# Side-chain replacements in a minibinder for a Marinobacter peptidase domain protein

The target is a peptidase M15A C-terminal domain-containing protein from Marinobacter sp., possibly just one domain of it: MIDWSDYPNFTEAEMRCKGFAKGLCSCGGQADMKPSFMMTLQRVRNAFGRPMVVNSGFRCPDYDKFLGGAGIHPKGRAADIRVSGENAYHLLGCAYAMDVWGIGLKQHGPWPGRFMHLDTMSGPKRPRIWSYT

The starting design is a 92-residue minibinder: QEESEEIIAIKKEIKESFENGEPFTPSELEILNKLLKYHVIKYLKQDLEVLKQRLKDVENSKSIDEETKERQKAVIKAQIASVEEKLAEKEQ

A model of the two together, with the target as the first chain:
Amino acid sequence: MIDWSDYPNFTEAEMRCKGFAKGLCSCGGQADMKPSFMMTLQRVRNAFGRPMVVNSGFRCPDYDKFLGGAGIHPKGRAADIRVSGENAYHLLGCAYAMDVWGIGLKQHGPWPGRFMHLDTMSGPKRPRIWSYT
Amino acid sequence: QEESEEIIAIKKEIKESFENGEPFTPSELEILNKLLKYHVIKYLKQDLEVLKQRLKDVENSKSIDEETKERQKAVIKAQIASVEEKLAEKEQ
């Protein structure tokens, strides 16, 4: 059980699986984030020094599969941050200084759709930074 | 250590790519990945040095009994082994 008071810049609500409210899954809006990931995300937020808008935190397996995801968000070790331009470059620098070993860049197309995926996954596929198509 | 002029120029180009909103080229992604790997290895090495110092501090403590020292040293040695394994994987 996460004690959300340990992560003062983030809420359980923003981390809830977005698929439930959209009728795309039946998880009830789970927010099964790992405490170690939330600690890292809070450290990134402290270094970033600016608001971090969470587009997606936890995804239940059904919702992640519906989106064509790689099974990362269901592990509670990832968040997609709405960020673009200079803010995205600054956030990248802050993430490089932390235990963020997976970084996905959606930094093209319409400004409201730009985001950065941050994860604390490890193993043979990390560290890695990629760009979404 | 001072960054080379080439590295400084590449960072500027990457910053401009974020600001202009163009898709990253394969060359830019390759550089971003090299920088990420460099930072990961750098921080693992720093973690290792901190753990080695902590082990020394426990070994040399005059306020910790021998039974507690052995327990703490065992934990720290396991942490060192874990970081060393990660370093071996990532430096290849």

The site includes a helical surface of the target (Tyr89, Leu92, Tyr96), strand residues (Leu105, Ile129, Trp130, Ser131) and a loop (Gln107, His108). The binder meets it mainly with its first two helices and the loop between them.

All structures and binding effects here are computed estimates that await experimental confirmation. Each candidate is built on, and compared with, the best design so far. Replacements always refer to binder residues.

## 1. p.Leu29Val

In the p.Leu29Val variant, the predicted bond with the target is much weaker than in the starting design. Leu29, in binder helix 2, rests against the target's Trp130 and Ser131. Valine only grazes these and Ile129, so it is probably too short for this gap.

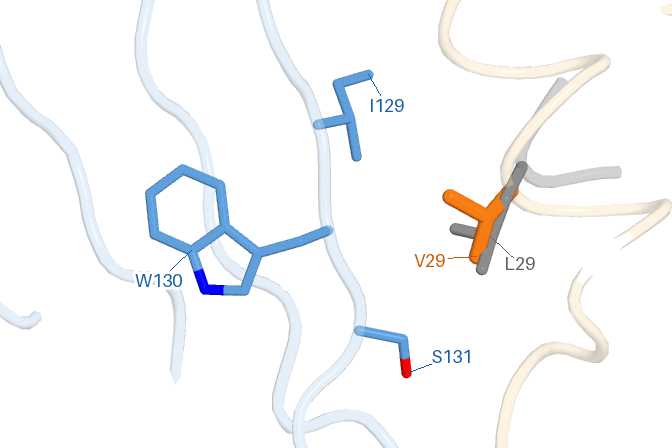
p.Leu29Val beside target Ile129, Trp130 and Ser131, with the old side chain gray, the new one orange and target residues blue. These views use one predicted model apiece and draw its polar contacts as dashes; only those that persist from model to model count as bonds in the text.

## 2. p.Phe18Tyr + p.Glu22Ala

Modeling suggests that, upon p.Phe18Tyr + p.Glu22Ala, the binder loses much of its affinity. Phe18, in helix 1, nestles among target Ala88, Tyr89, Leu92, Leu105 and Gln107. In a shifted pose, tyrosine keeps only Gln107 and adds a backbone hydrogen bond to target Arg114. Its hydroxyl may suit this largely nonpolar patch poorly, although the loss of the binder's lightly engaged Glu22 could contribute.

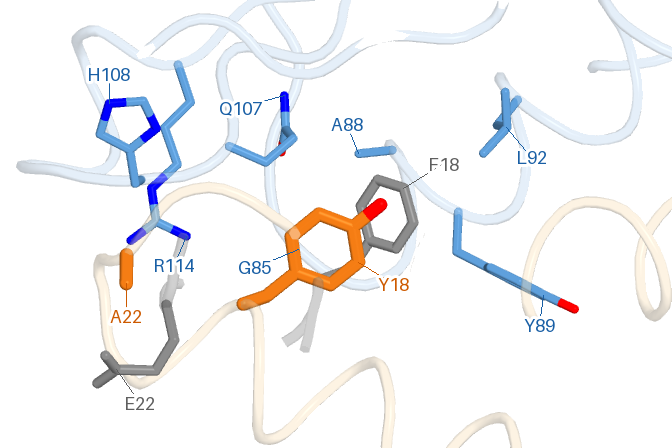
p.Phe18Tyr + p.Glu22Ala with target Ala88, Tyr89, Leu92, Gln107 and His108.

## 3. p.Leu44Pro

Judged against the best design so far, the p.Leu44Pro variant's predicted hold is looser. Leu44, in helix 2, touches target Trp101, whereas proline finds no stable partner and the pose shifts. Proline lacks a backbone amide hydrogen and may distort the helix.

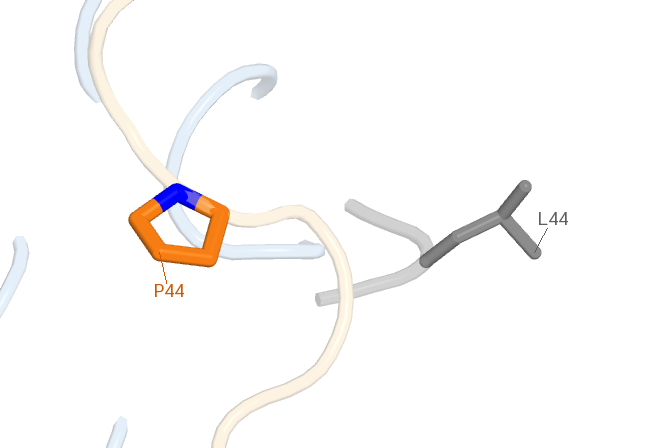
p.Leu44Pro, with the old binder laid onto the new pose.

## 4. p.Leu32Val

With p.Leu32Val, the computed bond is much weaker. Leu32, in helix 2, lies against target Ile129 and makes a backbone hydrogen bond to Tyr96. Valine loses that bond and only brushes target Leu92 and Ile129. Its branching near the backbone may fit this pose poorly.

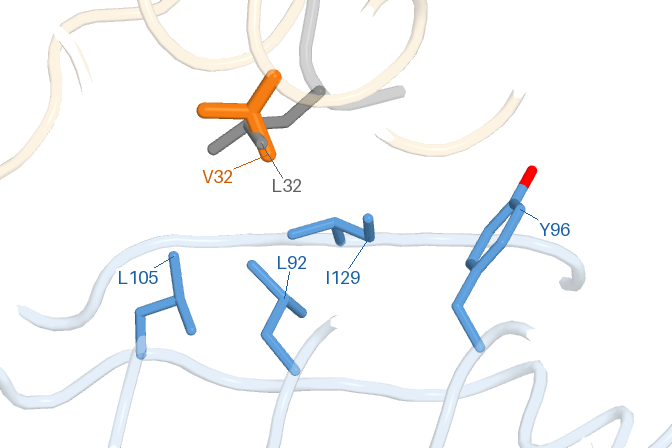
p.Leu32Val among target Leu92, Tyr96, Leu105 and Ile129.

## 5. p.Lys15Ser + p.Leu29Met

Upon p.Lys15Ser + p.Leu29Met, the binder is predicted to retain its affinity. Serine, in helix 1, still meets target Tyr89, as lysine does. Methionine keeps leucine's contacts with target Trp130 and Ser131 and adds Ile129, apparently supplying the reach that valine lacks. With no clear gain, the starting design stays.

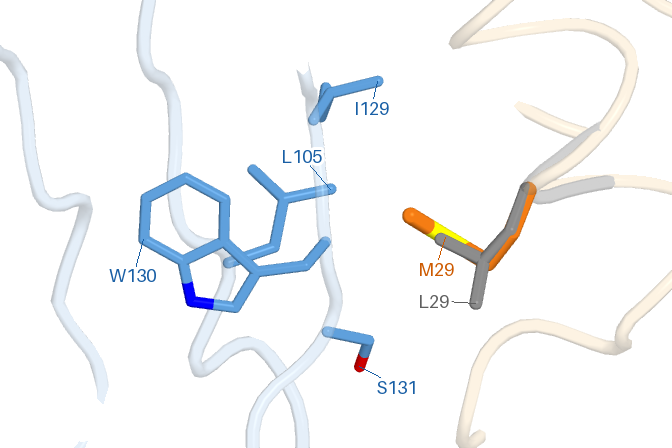
p.Leu29Met with target Leu105, Ile129, Trp130 and Ser131.

## 6. p.Glu22Lys

The p.Glu22Lys variant's modeled hold is neither firmer nor looser. Both side chains at this loop position only skim target Gln107 and His108, which may be why reversing the charge matters little in this pose.

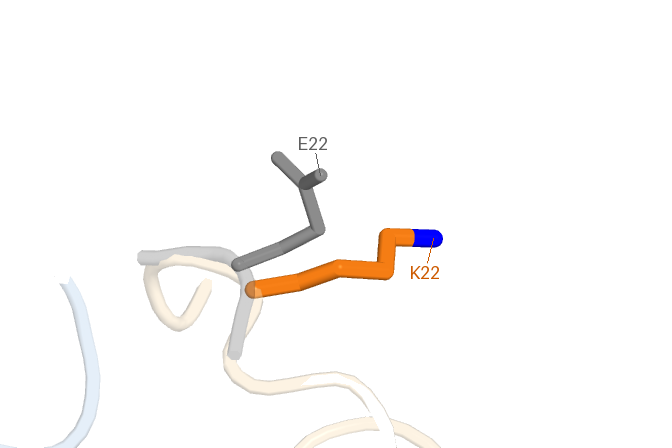
p.Glu22Lys in the binder loop.

## 7. p.Leu29Ile + p.Leu44Ser

In the p.Leu29Ile + p.Leu44Ser variant, the predicted bond is about as strong as before. The pose shifts, and isoleucine sits against target Ile129 and Trp130, while serine gives up Trp101 and grazes Ala97. The pairing suggests that a leucine-sized side chain suffices at binder position 29, and that proline's effect at 44 involves more than losing leucine.

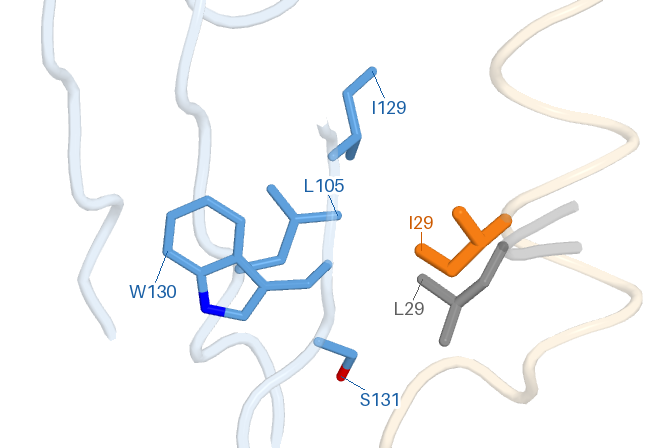
p.Leu29Ile with target Leu105, Ile129, Trp130 and Ser131.

## 8. p.Phe18Ser + p.His39Phe

Modeling suggests that, upon p.Phe18Ser + p.His39Phe, the binder's affinity falls sharply. No reliable pose emerges, so the new contacts are unknown. Removing the Phe18 ring from the target's nonpolar patch is a plausible cause, but His39, which lies against target Tyr96 from helix 2, changes too.

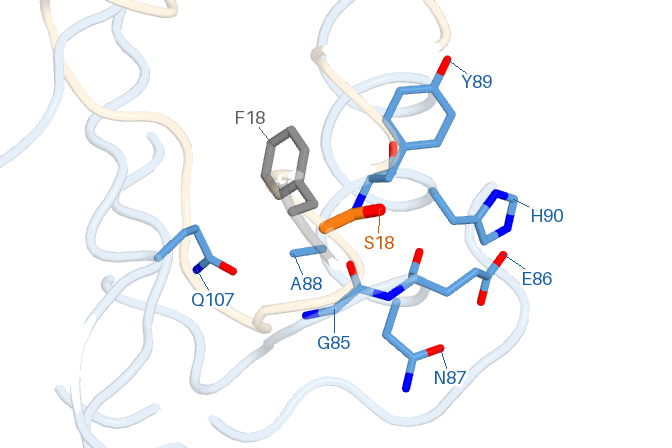
p.Phe18Ser laid onto the earlier design's pose, near target Ala88, Tyr89 and Gln107.

## 9. p.Pro23Arg

Against the best design so far, the p.Pro23Arg variant's predicted hold is essentially unchanged. Arginine keeps this loop position's contact with target His108 and adds hydrogen bonds to that residue and the Tyr132 backbone. Such bonds may only repay the cost of displacing water and ordering a flexible side chain.

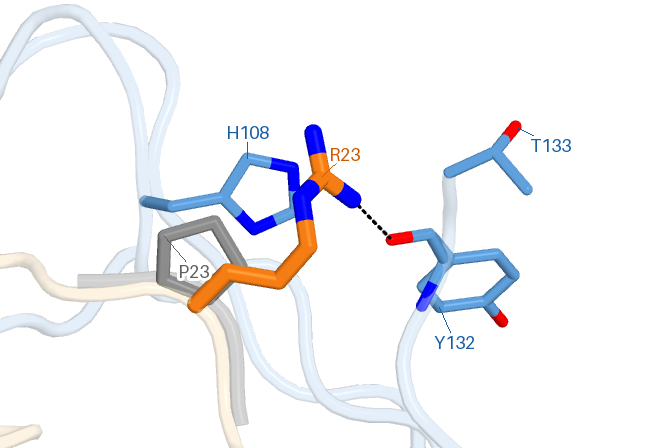
p.Pro23Arg with target His108, Tyr132 and Thr133.

## 10. p.Lys15Met + p.Glu19Ile

With p.Lys15Met + p.Glu19Ile, the computed bond is about as strong as before. Methionine preserves the contact with target Tyr89, and isoleucine settles against target Glu86, which glutamate only brushes. Making these helix 1 positions nonpolar brings no evident benefit.

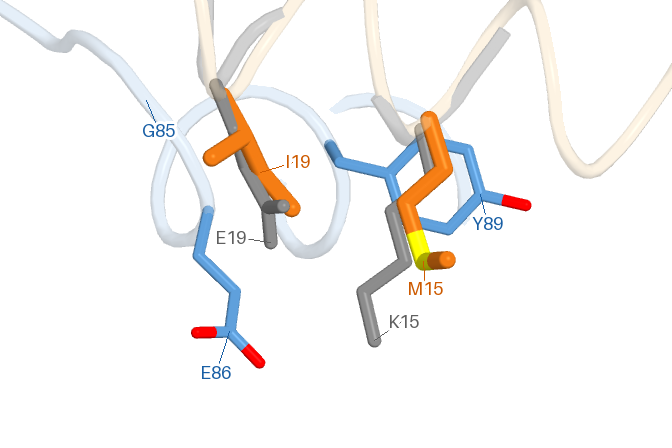
p.Lys15Met + p.Glu19Ile with target Gly85, Glu86 and Tyr89.

## 11. p.Glu19Asp + p.Leu36Ile

Upon p.Glu19Asp + p.Leu36Ile, the binder is predicted to lose affinity. Aspartate stays as peripheral as glutamate. Isoleucine, in helix 2, keeps target Tyr96 and Pro127 but trades Arg128 for Ile129, and binder Leu32 loses its hydrogen bond to target Tyr96. Altered packing along helix 2 may be responsible, though neither replacement is tested alone.

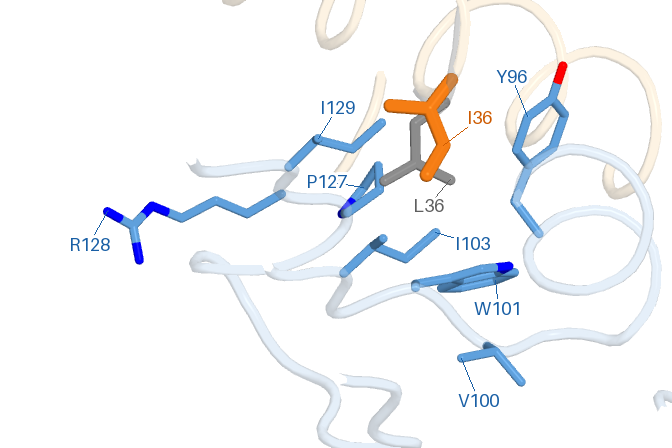
p.Leu36Ile with target Tyr96, Pro127, Arg128 and Ile129.

## 12. p.Leu32Ser

The p.Leu32Ser variant's modeled hold is looser than that of the best design so far. Serine keeps the backbone hydrogen bond to target Tyr96 but loses the contact with Ile129. Keeping that bond may explain why it fares less badly than valine.

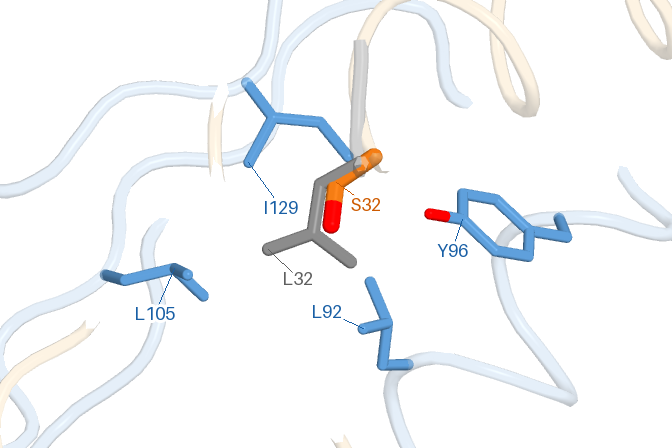
p.Leu32Ser among target Leu92, Tyr96, Leu105 and Ile129.

## 13. p.Asn33Lys

In the p.Asn33Lys variant, the predicted bond is stronger, making this the best design so far. Asn33, in helix 2, hydrogen-bonds to the backbone of target Ile129. Lysine drops that bond but still lies against Ile129, and the pose shifts. Binder Ile14 gains target Tyr89, while binder Phe18 trades Leu105 for Gly85 and a backbone hydrogen bond to Arg114. Binder Leu32 leaves target Tyr96 and Ile129. The gain may come from this reseating, but similar changes bring none in candidate 7, so the contacts do not fully explain it.

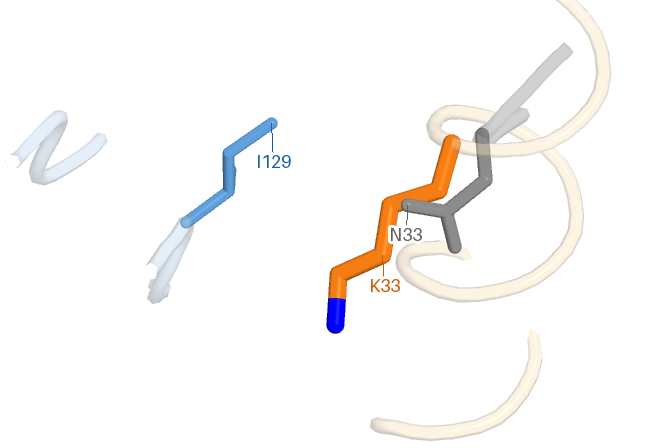
p.Asn33Lys beside target Ile129, with the old binder laid onto the new pose.

## 14. p.Asp47Gln + p.Val83Ser

Modeling suggests that adding p.Asp47Gln + p.Val83Ser to the Lys33 design costs much of its affinity. Binder Asp47, in helix 2, forms a salt bridge with target Arg43 and touches Met98, while binder Val83, in helix 3, only grazes Arg43. Neither new residue keeps a stable contact. Losing the charge pair is the likelier cause, though it is not isolated.

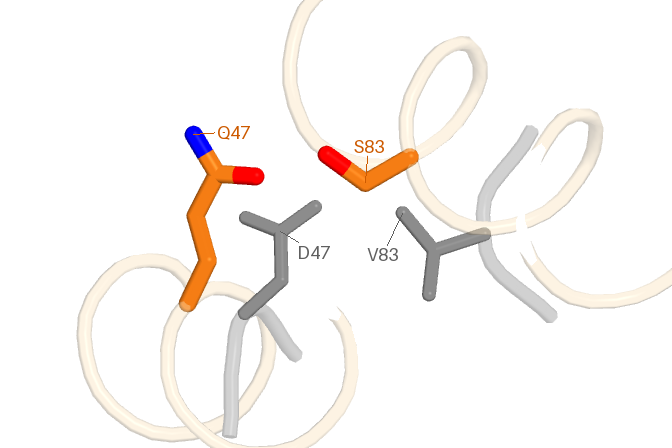
p.Asp47Gln + p.Val83Ser, with the old binder laid onto the new pose.

## 15. p.Leu32Glu

Judged against the best design so far, the p.Leu32Glu variant's predicted hold is about the same. Glutamate touches target Leu92 just as leucine now does. Having left target Tyr96 and Ile129, this position seems more permissive than in the starting pose.

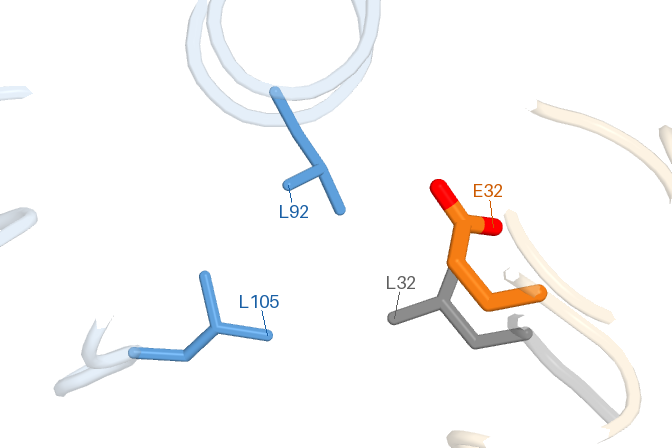
p.Leu32Glu with target Leu92 and Leu105.

## 16. p.Leu32Ile + p.His39Gln

With p.Leu32Ile + p.His39Gln, the computed bond is stronger, and both replacements join Lys33 in the best design so far. Isoleucine has less contact with target Leu92 than leucine does. Glutamine hydrogen-bonds to target Tyr89, whereas His39 has no stable partner in this pose. Binder Tyr43 also gains a hydrogen bond to target His90. Glutamine's flexible amide is an appealing explanation, but the credit belongs to the pair.

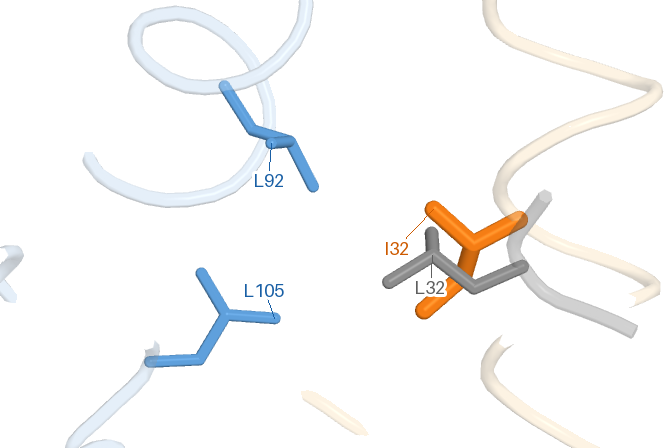
p.Leu32Ile with target Leu92 and Leu105.

## 17. p.Glu22Lys

Upon p.Glu22Lys in this new background, the binder is predicted to lose affinity, unlike in candidate 6. Both residues again only skim target Gln107 and His108, so local contacts do not explain the loss. Farther away, binder Lys37 leaves target Tyr96, and binder Gln46 loses its hydrogen bond to the backbone of target Ala47.

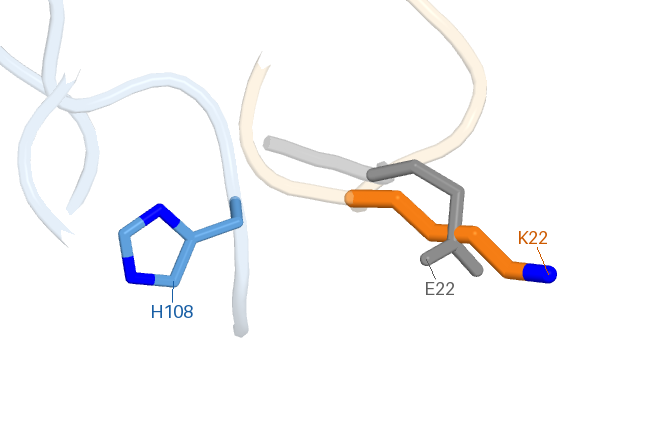
p.Glu22Lys near target His108.

## 18. p.Leu36Met + p.Tyr43Ala

Beside the best design so far, the p.Leu36Met + p.Tyr43Ala variant's modeled hold is much looser. Methionine keeps leucine's contacts with target Leu92 and Tyr96 and adds Tyr89. Binder Tyr43, in helix 2, covers target Ala47, Gly93 and Cys94 and hydrogen-bonds to His90, and alanine does none of this. Small target residues leave room for a ring, so removing it probably leaves a gap, although methionine may share the blame.

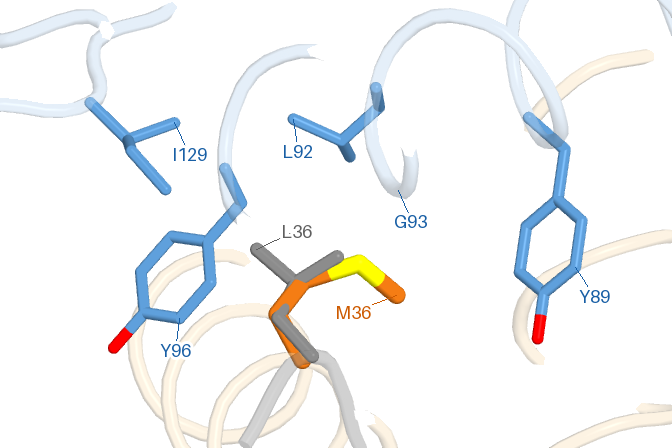
p.Leu36Met with target Tyr89, Leu92, Gly93, Tyr96 and Ile129.

## 19. p.Glu19Thr + p.Tyr43Ala

In the p.Glu19Thr + p.Tyr43Ala variant, the predicted bond is weaker. Binder Glu19 now hydrogen-bonds to the backbone of target Glu86 and touches Trp111, but the shorter threonine only brushes Gly85 and Arg114. Alanine again loses all of tyrosine's contacts. Two losses sharing p.Tyr43Ala implicate that ring, without isolating it.

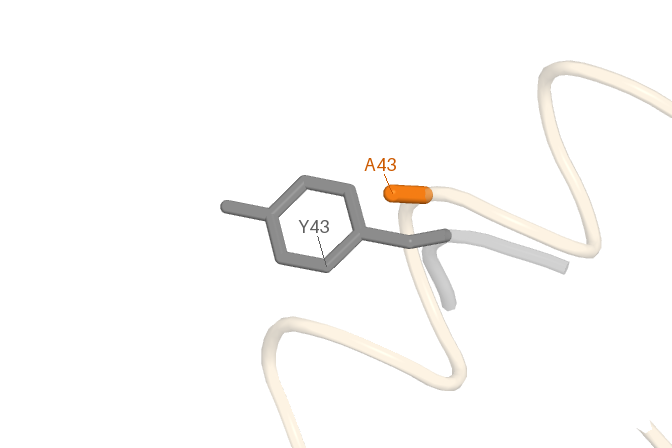
p.Tyr43Ala, with the old binder laid onto the new pose.

## The resulting design

Candidate 16 is the best overall and carries p.Leu32Ile + p.Asn33Lys + p.His39Gln. It is predicted to bind far more strongly than the starting design, with a confidently modeled interface.

Its sequence is: QEESEEIIAIKKEIKESFENGEPFTPSELEIIKKLLKYQVIKYLKQDLEVLKQRLKDVENSKSIDEETKERQKAVIKAQIASVEEKLAEKEQ

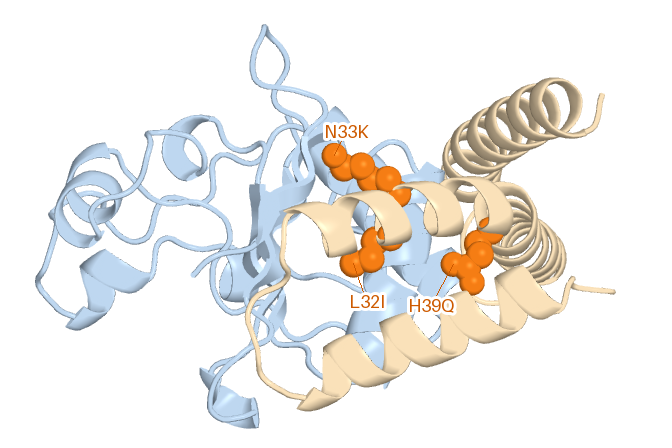
The whole final complex, with the target pale blue, the binder pale orange and the side chains that differ from the start as orange spheres.

## What this target wants from a binder

The predictions favor nonpolar packing along the target's Tyr89 to Tyr96 helix, supported by a few well-placed polar groups. Binder positions 18, 43 and 47 appear to carry the interface, though each is changed only in pairs. Position 18 suits phenylalanine against target Ala88, Tyr89 and Leu92. Position 43 suits tyrosine, covering target Gly93 and Cys94 and bonding to His90. Position 47 suits an acidic side chain facing target Arg43.

The models also favor a nonpolar side chain larger than valine at binder position 29, beside target Trp130, and lysine at 33, against target Ile129. Isoleucine at 32 is favored together with glutamine at 39, which bonds to target Tyr89. Leucine at 36 and glutamates at 19 and 22 are best kept, while 15 and 23 appear tolerant in the starting pose.

The predictions argue against shrinking binder residues 18 or 43, adding a hydroxyl at 18, neutralizing 47, or placing valine at 29 or proline at 44. Valine and serine at 32 are disfavored in the starting pose. As positions 22 and 32 suggest, a position's tolerance needs rechecking whenever the pose changes.